User: Which surface of the target does this antibody Fv cover? The target is a single-stranded DNA-binding protein from Pterygota, the winged insects.

Target sequence: MEKTLNEVTLLGRVGGEPQKRGTEEHPVVIFSLATHTNYKYDTGEFVQRTDWHRICVFKPTLRDTVYTYLKKGQRVYVSGRLTYGEIKDEAGNPRTTTAIVADDVIFFQSDSS

Starting Fv: VH: EVQLQQSGAELVRPGASVKLSCTGSGFRMGLKLTHWVKQRPEQGLEWIGRIFPKINIIKYDPKFQGKATMTADTSSNTAYLQLSSLTSEDTAVYYCARSKNPILYYWGQGTTLTVSS VL: DIVMTQSQKFMSTSVGDRVSVTCKASQNIKKYLAWYQQKPGQSPKALIYSISKRASGVPDRFTGSGSGTDFTLTISNVQSEDLAEYFCQQMFGDTTTFGAGTKLELK

Here is the predicted structure of the unmutated complex.
Amino acid sequence: MEKTLNEVTLLGRVGGEPQKRGTEEHPVVIFSLATHTNYKYDTGEFVQRTDWHRICVFKPTLRDTVYTYLKKGQRVYVSGRLTYGEIKDEAGNPRTTTAIVADDVIFFQSDSS
Amino acid sequence: EVQLQQSGAELVRPGASVKLSCTGSGFRMGLKLTHWVKQRPEQGLEWIGRIFPKINIIKYDPKFQGKATMTADTSSNTAYLQLSSLTSEDTAVYYCARSKNPILYYWGQGTTLTVSS
Amino acid sequence: DIVMTQSQKFMSTSVGDRVSVTCKASQNIKKYLAWYQQKPGQSPKALIYSISKRASGVPDRFTGSGSGTDFTLTISNVQSEDLAEYFCQQMFGDTTTFGAGTKLELK
């Protein structure tokens, strides 16, 4: 089988408490992660943009650790892969969704500064 | 399998510096947190700090700020602990450990440091 | 700095007994507590995390309990291989700290 590569790394802050989702046979823990980009327009205007990433954790022990310890505002490093799906909005229109399936989540406890 | 192999025992004089090493196998040390822990018989376990080499995020316990310097060499998969201005209070066993968020799951065998005149 | 206090330095017990090792935090650390076992001549080994969850491979006779500031590691049906030193650890603060340890000895 031909090799491909799908790798994502993120460093950011957790947006809310992790949530348990999925089925008993295929459980998942989901959380949001914020990252920032700063840039300056030619006009001199400074802008900060925040991107929100959906992080999905399927690995059993990582899933348990994330659900047990991860808290809102915590600084984390995530490595994983991009995945795409489709959902329908309330009007029935298809919408592309994206998520990062985590291979690892590294906690930097208590960065309260 | 994940293993941490530490450097051998050291006997050093007061005032000197020493650099202890911790080499990982079965994982990429640059992509994990490495912790350092000091153990003296009457003092138990004292956390020195942690390092995440990929993006060089380092945290020291304030008691070790200025005493300890943590670095890593990702090409040799080795973490280092340098201790400066050694005194008899630095005589201890030093452990490296890899976290399995946030738990210290994998430990090296320890390095005995003796500071003696 | 969060201080973890293990008031008993030594505890004597017999095989088959039930023993409890205590640990007190200087402030509320919520569920961010772990226990480690260190046998003579060996490195520490993780036993319990999140107050009461056993690490992989840890026998059922090891149980953790407590909340907030007061925590207990209980060993039921003590075995000879349980002779070791036991340390609690807080993982709540920006830094982590350990208790001074409790050595479990046979009578």
């Amino acid at each position: 089988m031909e090799k491909t590569l799908n790798e994502v790394t993120l460093l950011g802050r957790v947006g809310g408490e992790p949530q348990k989702r999925g089925t008993e046979e295929h459980p998942v823990v989901i959380f949001s992660l914020a990252t920032h980009t700063n840039y300056k327009y030619d006009t001199g205007e400074f802008v900060q943009r925040t991107d929100w990433h959906r992080i999905c954790v399927f690995k059993p022990t990582l899933r348990d650790t994330v659900y047990t310890y991860l808290k809102k505002g915590q600084r984390v490093y995530v490595s994983g892969r991009l995945t795409y799906g489709e959902i329908k909005d309330e009007a029935g229109n298809p919408r592309t969704t994206t998520a990062i399936v985590a291979d690892d989540v590294i906690f930097f406890q208590s960065d309260s500064s | 399998e994940v293993q941490l192999q530490q450097s051998g025992a050291e006997l050093v004089r007061p005032g000197a510096s020493v650099k202890l090493s911790c080499t990982g196998s079965g994982f990429r040390m640059g992509l994990k947190l490495t912790h350092w822990v000091k153990q003296r018989p009457e003092q138990g376990l004292e956390w020195i700090g942690r390092i995440f080499p990929k993006i060089n995020i380092i945290k020291y316990d304030p008691k070790f700020q200025g005493k300890a310097t943590m670095t890593a060499d990702t090409s040799s998969n080795t973490a280092y602990l340098q201790l400066s201005s050694l005194t008899s209070e630095d005589t201890a066993v030093y452990y490296c450990a890899r976290s399995k968020n946030p738990i210290l799951y994998y430990w090296g065998q320890g390095t005995t440091l003796t500071v003696s005149s | 700095d969060i201080v973890m206090t293990q008031s008993q330095k030594f505890m004597s017990t017999s095989v088959g007994d039930r023993v409890s090792v205590t640990c007190k935090a200087s402030q509320n650390i919520k569920k961010y507590l772990a226990w480690y076992q260190q046998k003579p001549g060996q490195s520490p080994k993780a036993l319990i995390y999140s107050i009461s969850k056993r690490a992989s491979g840890v026998p059922d006779r090891f149980t953790g309990s407590g909340s907030g500031t007061d925590f207990t590691l209980t060993i039921s049906n003590v075995q000879s291989e349980d002779l070791a030193e036991y340390f609690c650890q807080q993982m709540f603060g920006d830094t982590t700290t350990f208790g001074a340890g409790t050595k479990l000895e046979l009578k």

Advisor: The heavy chain covers a largely hydrophobic patch formed by target Leu11, Tyr77, Ile106, Phe107 and Phe108, mostly on strands. The light chain lies against a helix bearing Asp64, Thr68 and Tyr69, and reaches the C-terminal tail at Gln109. All structures and binding outcomes here are computed predictions, not measurements.

H: and L: mark the binder's heavy and light chains, and unprefixed residues are the target's. Numbering runs sequentially along each chain. Each mutant is compared with the parent, the best design so far.

User: Rate H:Phe52Leu as positive, negative, or null for affinity.

Advisor: Strongly negative, the prediction says. In the parent, this CDR-H2 ring rests against Tyr77, Ile106 and Phe108. The mutant has no reliable binding pose, so its contacts are unknown, but a smaller, nonaromatic side chain plausibly fills that patch poorly.

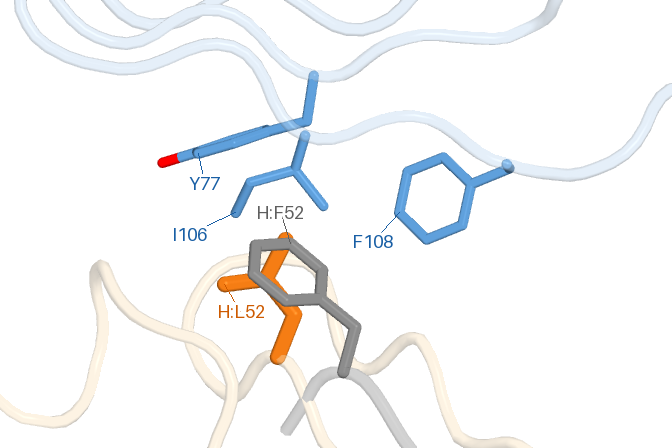
H:Phe52Leu is shown with the old side chain in gray, the new in orange, and target Tyr77, Ile106 and Phe108 in blue. In every panel, a dashed line is a polar contact in that particular model; the text follows the consensus of the predictions, so the two can differ.

User: Would a mutant with H:Phe52Tyr, H:Asn101Ser, H:Ile103Pro and L:Ser50Asp bind less well than the parent?

Advisor: Yes, far less well by prediction. Besides altering the H:Phe52 ring, it replaces H:Asn101, which hydrogen-bonds to the Val105 backbone and leans on Phe107, and L:Ser50, whose backbone bonds to Tyr69. H:Ile103 only grazes Tyr69. No dependable pose emerges, and the blame cannot be divided.

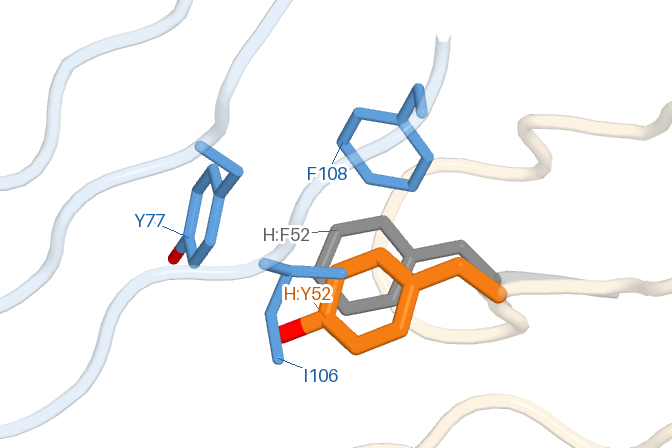
H:Phe52Tyr is shown with target Tyr77, Ile106 and Phe108.

User: What do H:Leu33Met, H:Ile57Leu, L:Tyr49Phe and L:Ser50Arg do to the strength of the complex?

Advisor: They are predicted to weaken it greatly, leaving the pose uncertain. In the parent, H:Leu33 and H:Ile57 both touch Phe108, and L:Tyr49 hydrogen-bonds to Asp64. Phenylalanine lacks the hydroxyl for that bond, and arginine might crowd Tyr69, but neither effect is isolated.

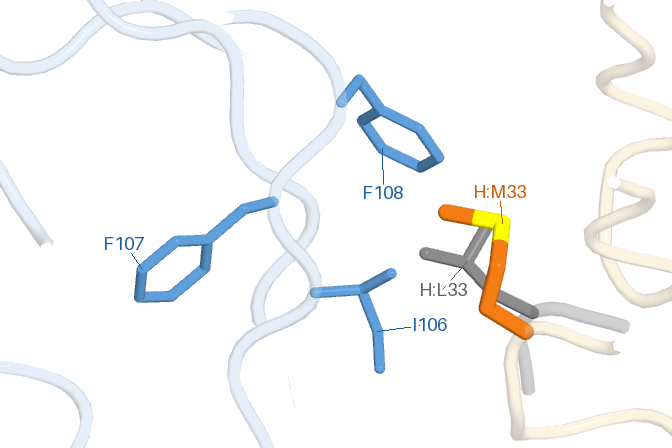
H:Leu33Met is shown with target Ile106, Phe107 and Phe108.

User: I'm deciding whether to order H:Ile103Leu. Does it bind better or worse than the parent?

Advisor: Neither; predicted binding is about the same, and the parent stays. The CDR-H3 isoleucine merely brushes Tyr69 and leucine makes no lasting contact, so little seems at stake. Nearby, the H:Asn101 backbone gains a hydrogen bond to Thr65.

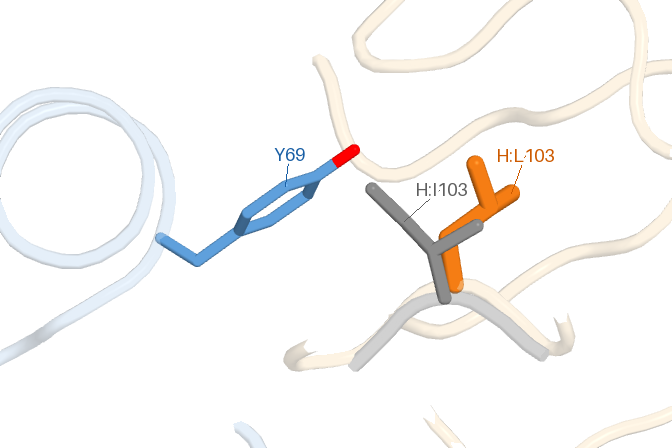
H:Ile103Leu is shown with target Tyr69.

User: Can you tell me whether H:Asn101Asp, L:Phe92Tyr, L:Gly93Ser and L:Thr96Asn damage the interface?

Advisor: No, binding is expected to hold, though without a gain they are not kept. H:Asp101 trades Val105 and Phe107 for a backbone bond to Thr65, and sits near the like-charged Asp104. The backbone bond from position L:92 moves from Gln109 to Lys71, and L:Tyr49 loses its bond to Asp64. The other two sites make little or no contact.

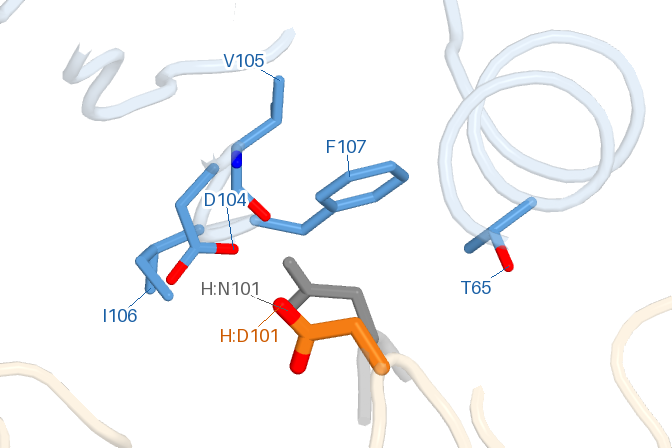
H:Asn101Asp is shown with target Thr65, Asp104, Val105 and Phe107.

User: Evaluate L:Phe92Lys: better binder, worse binder, or equivalent?

Advisor: A better binder by prediction, and the new parent. Phenylalanine in this CDR-L3 position offers only a backbone bond to Gln109. Lysine bonds through its own backbone to Ser110 and also reaches the backbones of Asp111 and Ser113. L:Lys30 gains a salt bridge to Asp111 and a bond to Ser113, while H:Arg50 picks up the Phe108 backbone. A flexible, positive hydrogen-bond donor seems to suit this polar, acidic tail.

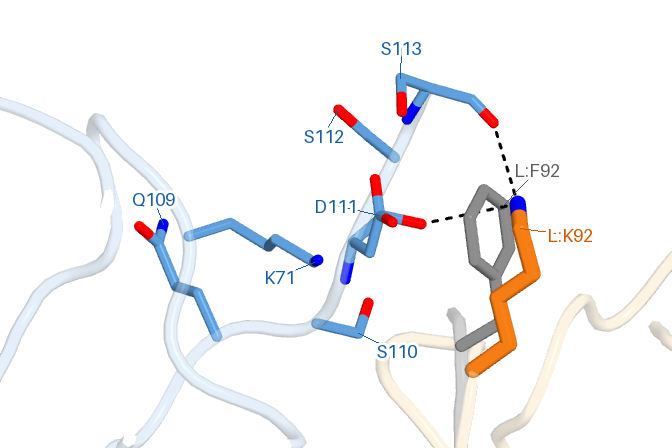
L:Phe92Lys is shown with target Gln109, Ser110, Asp111 and Ser113.

User: How would you rate H:Leu31Thr with H:Phe52Leu for affinity?

Advisor: Strongly negative, as modelled. Position H:31 makes only glancing contact either way. H:Leu52 keeps Tyr77 and Phe108 but lets go of Ile106, while H:Leu33 loses Phe108 and H:Lys54 loses Tyr77. Since H:Phe52Leu also fares badly alone, the missing ring is the likelier cause.

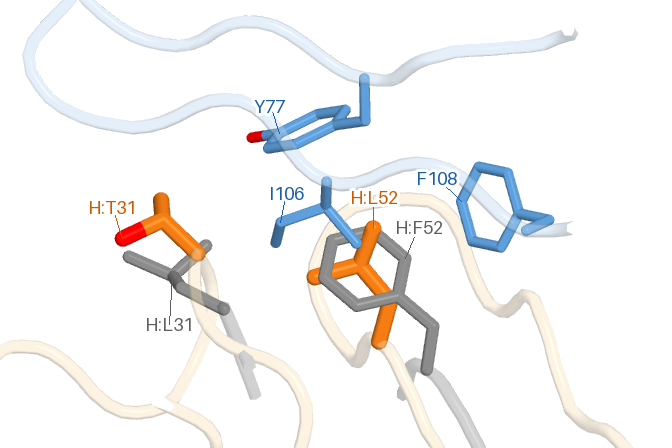
H:Phe52Leu and H:Leu31Thr are shown with target Tyr77, Ile106 and Phe108.

User: Would H:Asn101Arg with L:Lys92Leu bind less well than the parent?

Advisor: Yes, predicted binding is far weaker. Arginine gives up asparagine's contacts with Asp104, Val105 and Phe107 for Thr61, Leu62 and Thr65, landing near the positive Lys59. Leucine's side chain cannot hydrogen-bond and only skims the tail. Both charge repulsion and the loosened tail may contribute.

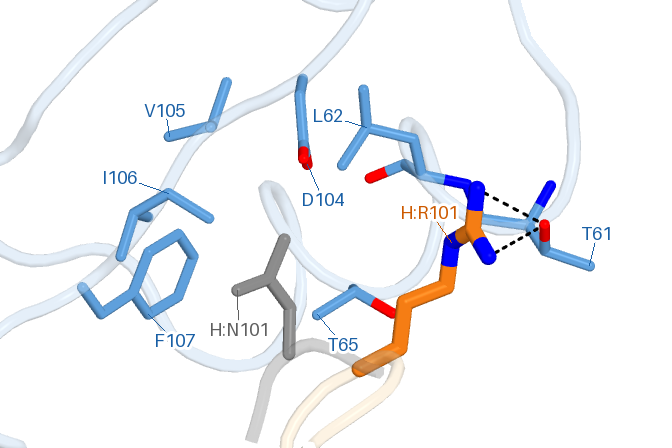
H:Asn101Arg is shown with target Thr61, Leu62, Thr65, Asp104, Val105 and Phe107.

User: What do H:Ile55Trp, H:Asn101Asp, H:Ile103Gln and L:Asp94Leu do to the complex?

Advisor: They weaken it sharply in the prediction, with no trustworthy pose. Tryptophan adds bulk where H:Ile55 meets Leu11, and leucine replaces an aspartate that hydrogen-bonds to Ser110. H:Asn101Asp is tolerated in an earlier combination and H:Ile103 is peripheral, but the cause remains unresolved.

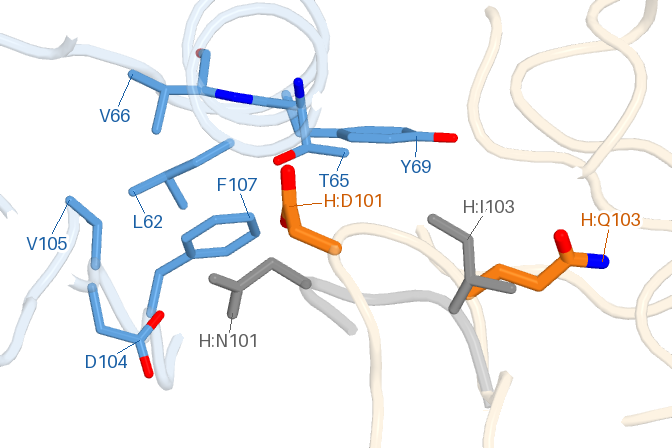
H:Asn101Asp and H:Ile103Gln are laid onto the parent's pose, with target Thr65, Tyr69, Asp104, Val105 and Phe107.

User: I might order H:Ile55Val, L:Lys30Asn, L:Gly93Ser and L:Thr95Val together. Better or worse?

Advisor: Worse; predicted binding drops. H:Val55 still touches Leu11, and position L:95 stays out of contact. L:Asn30, however, loses lysine's hold on Asp111 and Ser113, L:Ser93 loses a backbone bond to Ser110, and L:Tyr32 and L:Lys92 lose bonds to Asp111. A weaker grip on the tail is the likely explanation.

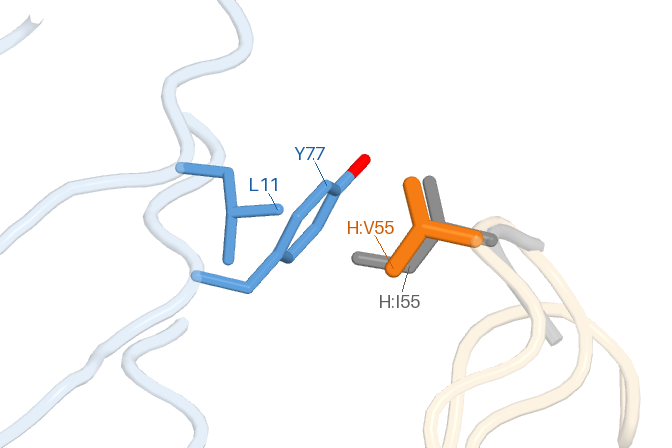
H:Ile55Val is shown with target Leu11 and Tyr77.

User: Do H:Leu33Tyr, H:Arg50Glu, H:Ile57Val and L:Met91Leu damage the interface?

Advisor: Yes, binding is expected to suffer badly. All three heavy-chain residues contact Phe108 in the parent, and L:Met91 rests on Tyr69. Changing both size and charge around Phe108 may spoil the fit, though the mutant cannot be placed confidently enough to tell.

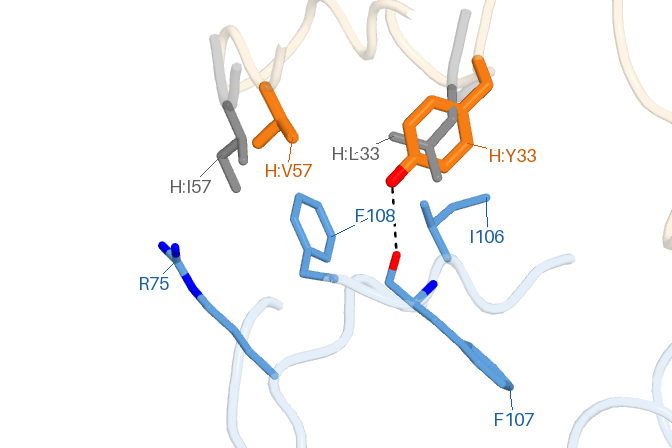
H:Leu33Tyr and H:Ile57Val are shown with target Arg75, Ile106, Phe107 and Phe108.

User: Evaluate L:Met91Pro: better, worse, or equivalent?

Advisor: A worse binder, as computed. Methionine's packing against Tyr69 gives way to a backbone bond to Ser110, and both L:Tyr32 and L:Lys92 lose bonds to Asp111. Proline restricts the backbone and may reshape the loop that holds the tail.

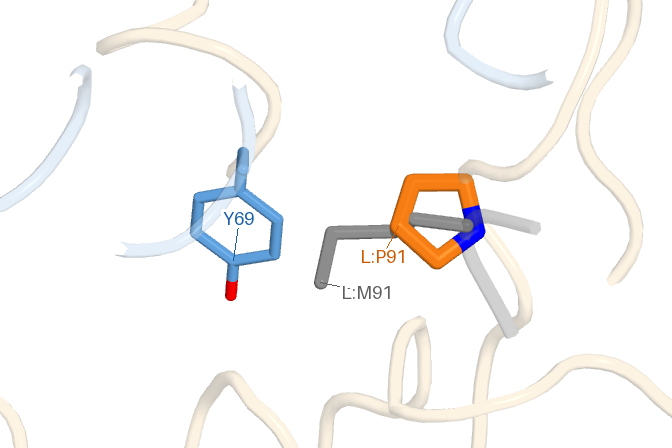
L:Met91Pro is shown with target Tyr69.

User: Rate H:Asn101Asp with H:Pro102Met as positive, negative, or null.

Advisor: Positive by prediction, so both join the parent. H:Asp101 leaves Asp104, Val105 and Phe107 to hydrogen-bond with Thr61 and Thr65, whose hydroxyls suit a carboxylate. H:Met102 keeps proline's contact with Tyr69. L:Lys31 gains a backbone bond to Tyr69, although L:Met91 loses that ring and L:Tyr49 loses Asp64. Removing proline may help aspartate reach the helix, but neither mutation is tested alone.

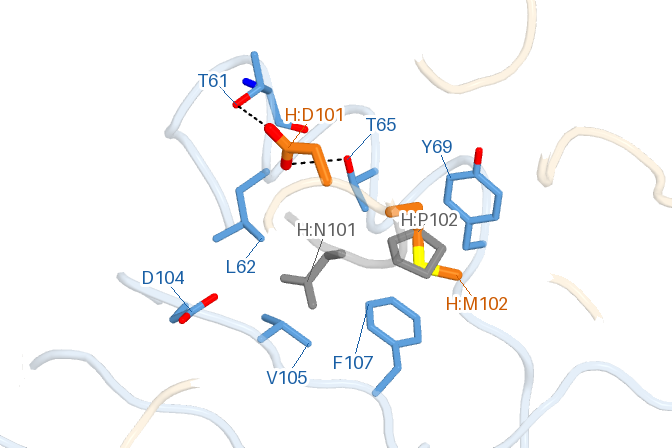
H:Asn101Asp and H:Pro102Met are shown with target Thr61, Thr65, Tyr69, Asp104 and Phe107.

User: Would H:Leu33Val with H:Met102Trp bind less well than this parent?

Advisor: Yes, much less well in the prediction. Valine retains Ile106, and tryptophan adds Thr65, Phe107 and the Val105 backbone to the Tyr69 contact. Yet H:Asp101 loses its side-chain bonds to both threonines and approaches the negative Asp104, while H:Arg50 releases Phe108. The large ring may gain contacts at its neighbors' expense, though valine could share the blame.

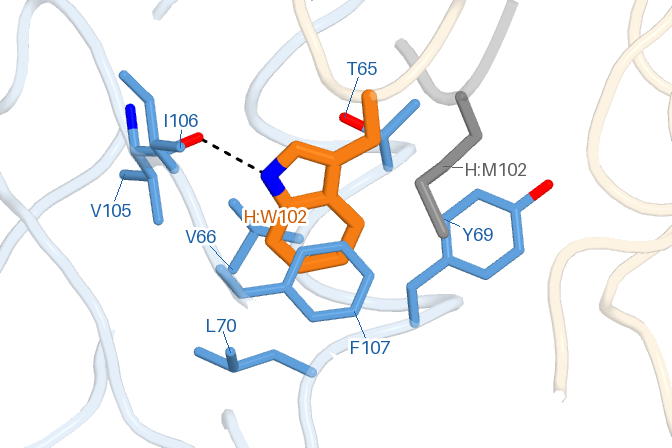
H:Met102Trp is shown with target Thr65, Tyr69, Val105 and Phe107.

User: What do H:Leu33Glu and L:Tyr49Arg do to the strength of the complex?

Advisor: They are expected to weaken it greatly. The framework tyrosine hardly touches this parent's target, whereas arginine forms a salt bridge with Asp64 and bonds to Thr65. However, H:Asp101 loses its Thr65 bond, H:Arg50 its Phe108 bond and L:Lys30 its Asp111 salt bridge. Glutamate still lies against Ile106, where a charge is probably costly.

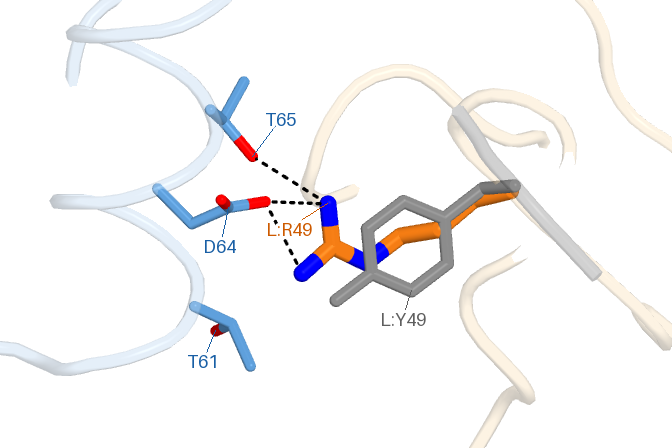
L:Tyr49Arg is shown with target Thr61, Asp64 and Thr65.

User: If I order L:Tyr32Arg with L:Ser50Asp, should I expect better or worse binding?

Advisor: Worse; predicted binding drops steeply. L:Tyr32 spans Tyr69 and Asp111, while arginine keeps only Tyr69. L:Asp50 preserves the hydrogen bond to Tyr69, but L:Lys30 loses its salt bridge and H:Asp101 its bond to Thr61. Losing tyrosine's link between helix and tail may matter, although L:Ser50Asp also appears in an earlier poor mutant.

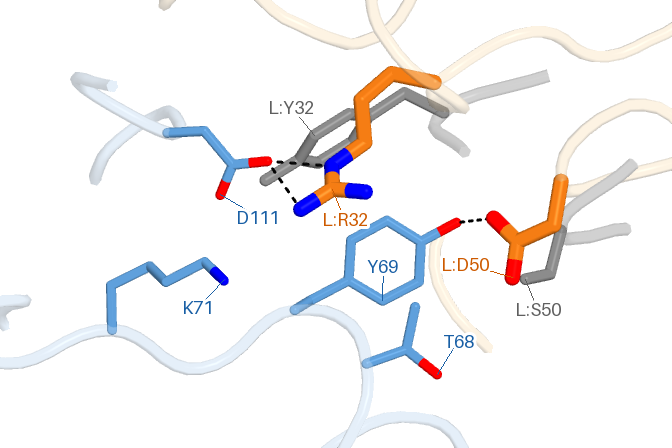
L:Tyr32Arg and L:Ser50Asp are shown with target Thr68, Tyr69, Lys71 and Asp111.

User: Can you tell me whether H:Leu31Arg, H:Ile103Lys, H:Tyr105Ala and L:Lys31Arg damage the interface?

Advisor: No, they are predicted to benefit binding, and all four carry forward. H:Arg31 replaces leucine's glancing contacts with a salt bridge to Glu7. L:Arg31 keeps lysine's contacts with Thr68 and Tyr69 and adds packing against the latter, while H:Met102 gains Phe107. Positions H:103 and H:105 have no persistent contact before or after. The arginines offer a plausible explanation, but the credit belongs to the set.

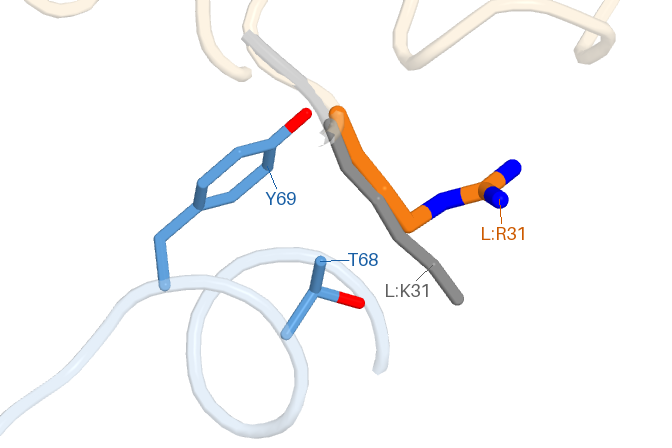
L:Lys31Arg is shown with target Thr68 and Tyr69.

User: Evaluate H:Asp101Ser with H:Met102Ser: better, worse, or equivalent?

Advisor: A far worse binder, as modelled. H:Ser101 loses the bonds to Thr61 and Thr65, and H:Ser102 keeps Tyr69 but not Phe107. Light-chain packing against Thr68 and Asp111 also thins. The serines are probably too short to span helix and strand.

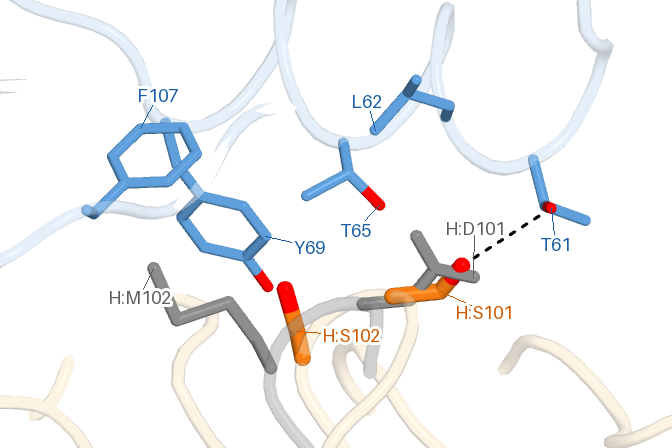
H:Asp101Ser and H:Met102Ser are shown with target Thr61, Thr65, Tyr69 and Phe107.

User: Which design is best overall?

Advisor: The one carrying H:Leu31Arg, H:Asn101Asp, H:Pro102Met, H:Ile103Lys, H:Tyr105Ala, L:Lys31Arg and L:Phe92Lys. It is predicted to bind far better than the start, with a confidently modelled interface.

Its sequence: VH: EVQLQQSGAELVRPGASVKLSCTGSGFRMGRKLTHWVKQRPEQGLEWIGRIFPKINIIKYDPKFQGKATMTADTSSNTAYLQLSSLTSEDTAVYYCARSKDMKLAYWGQGTTLTVSS VL: DIVMTQSQKFMSTSVGDRVSVTCKASQNIKRYLAWYQQKPGQSPKALIYSISKRASGVPDRFTGSGSGTDFTLTISNVQSEDLAEYFCQQMKGDTTTFGAGTKLELK

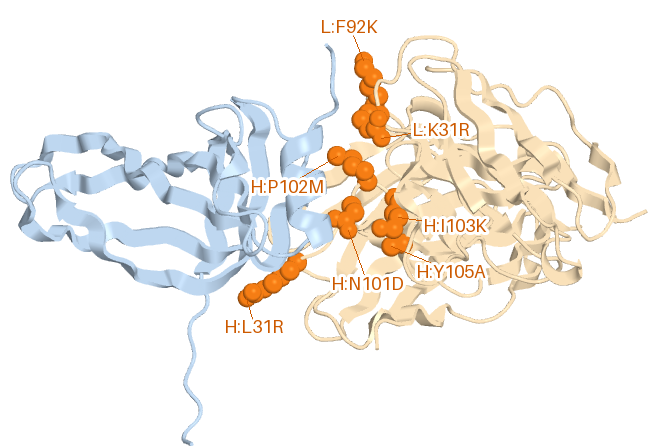
The final complex shows the target in pale blue, the binder in pale orange, and side chains that differ from the start as orange spheres.

User: What does this target want from a binder?

Advisor: On the hydrophobic patch, the predictions favor phenylalanine at H:52, flanked by aliphatic residues at H:33, H:55 and H:57. At the acidic tail they favor lysine at L:92, supported by L:Lys30 and L:Tyr32. Single mutations back the choices at H:52 and L:92, and argue against proline at L:91.

The rest comes from combinations and is less certain. The predictions favor H:Asp101 against the helix threonines, paired with a flexible, hydrophobic H:Met102 between Tyr69 and Phe107, plus arginines at H:31 near Glu7 and L:31 over Thr68 and Tyr69. They disfavor charge against Ile106, shrinking H:101 and H:102 together, and larger side chains whose new contacts come with the loss of existing hydrogen bonds.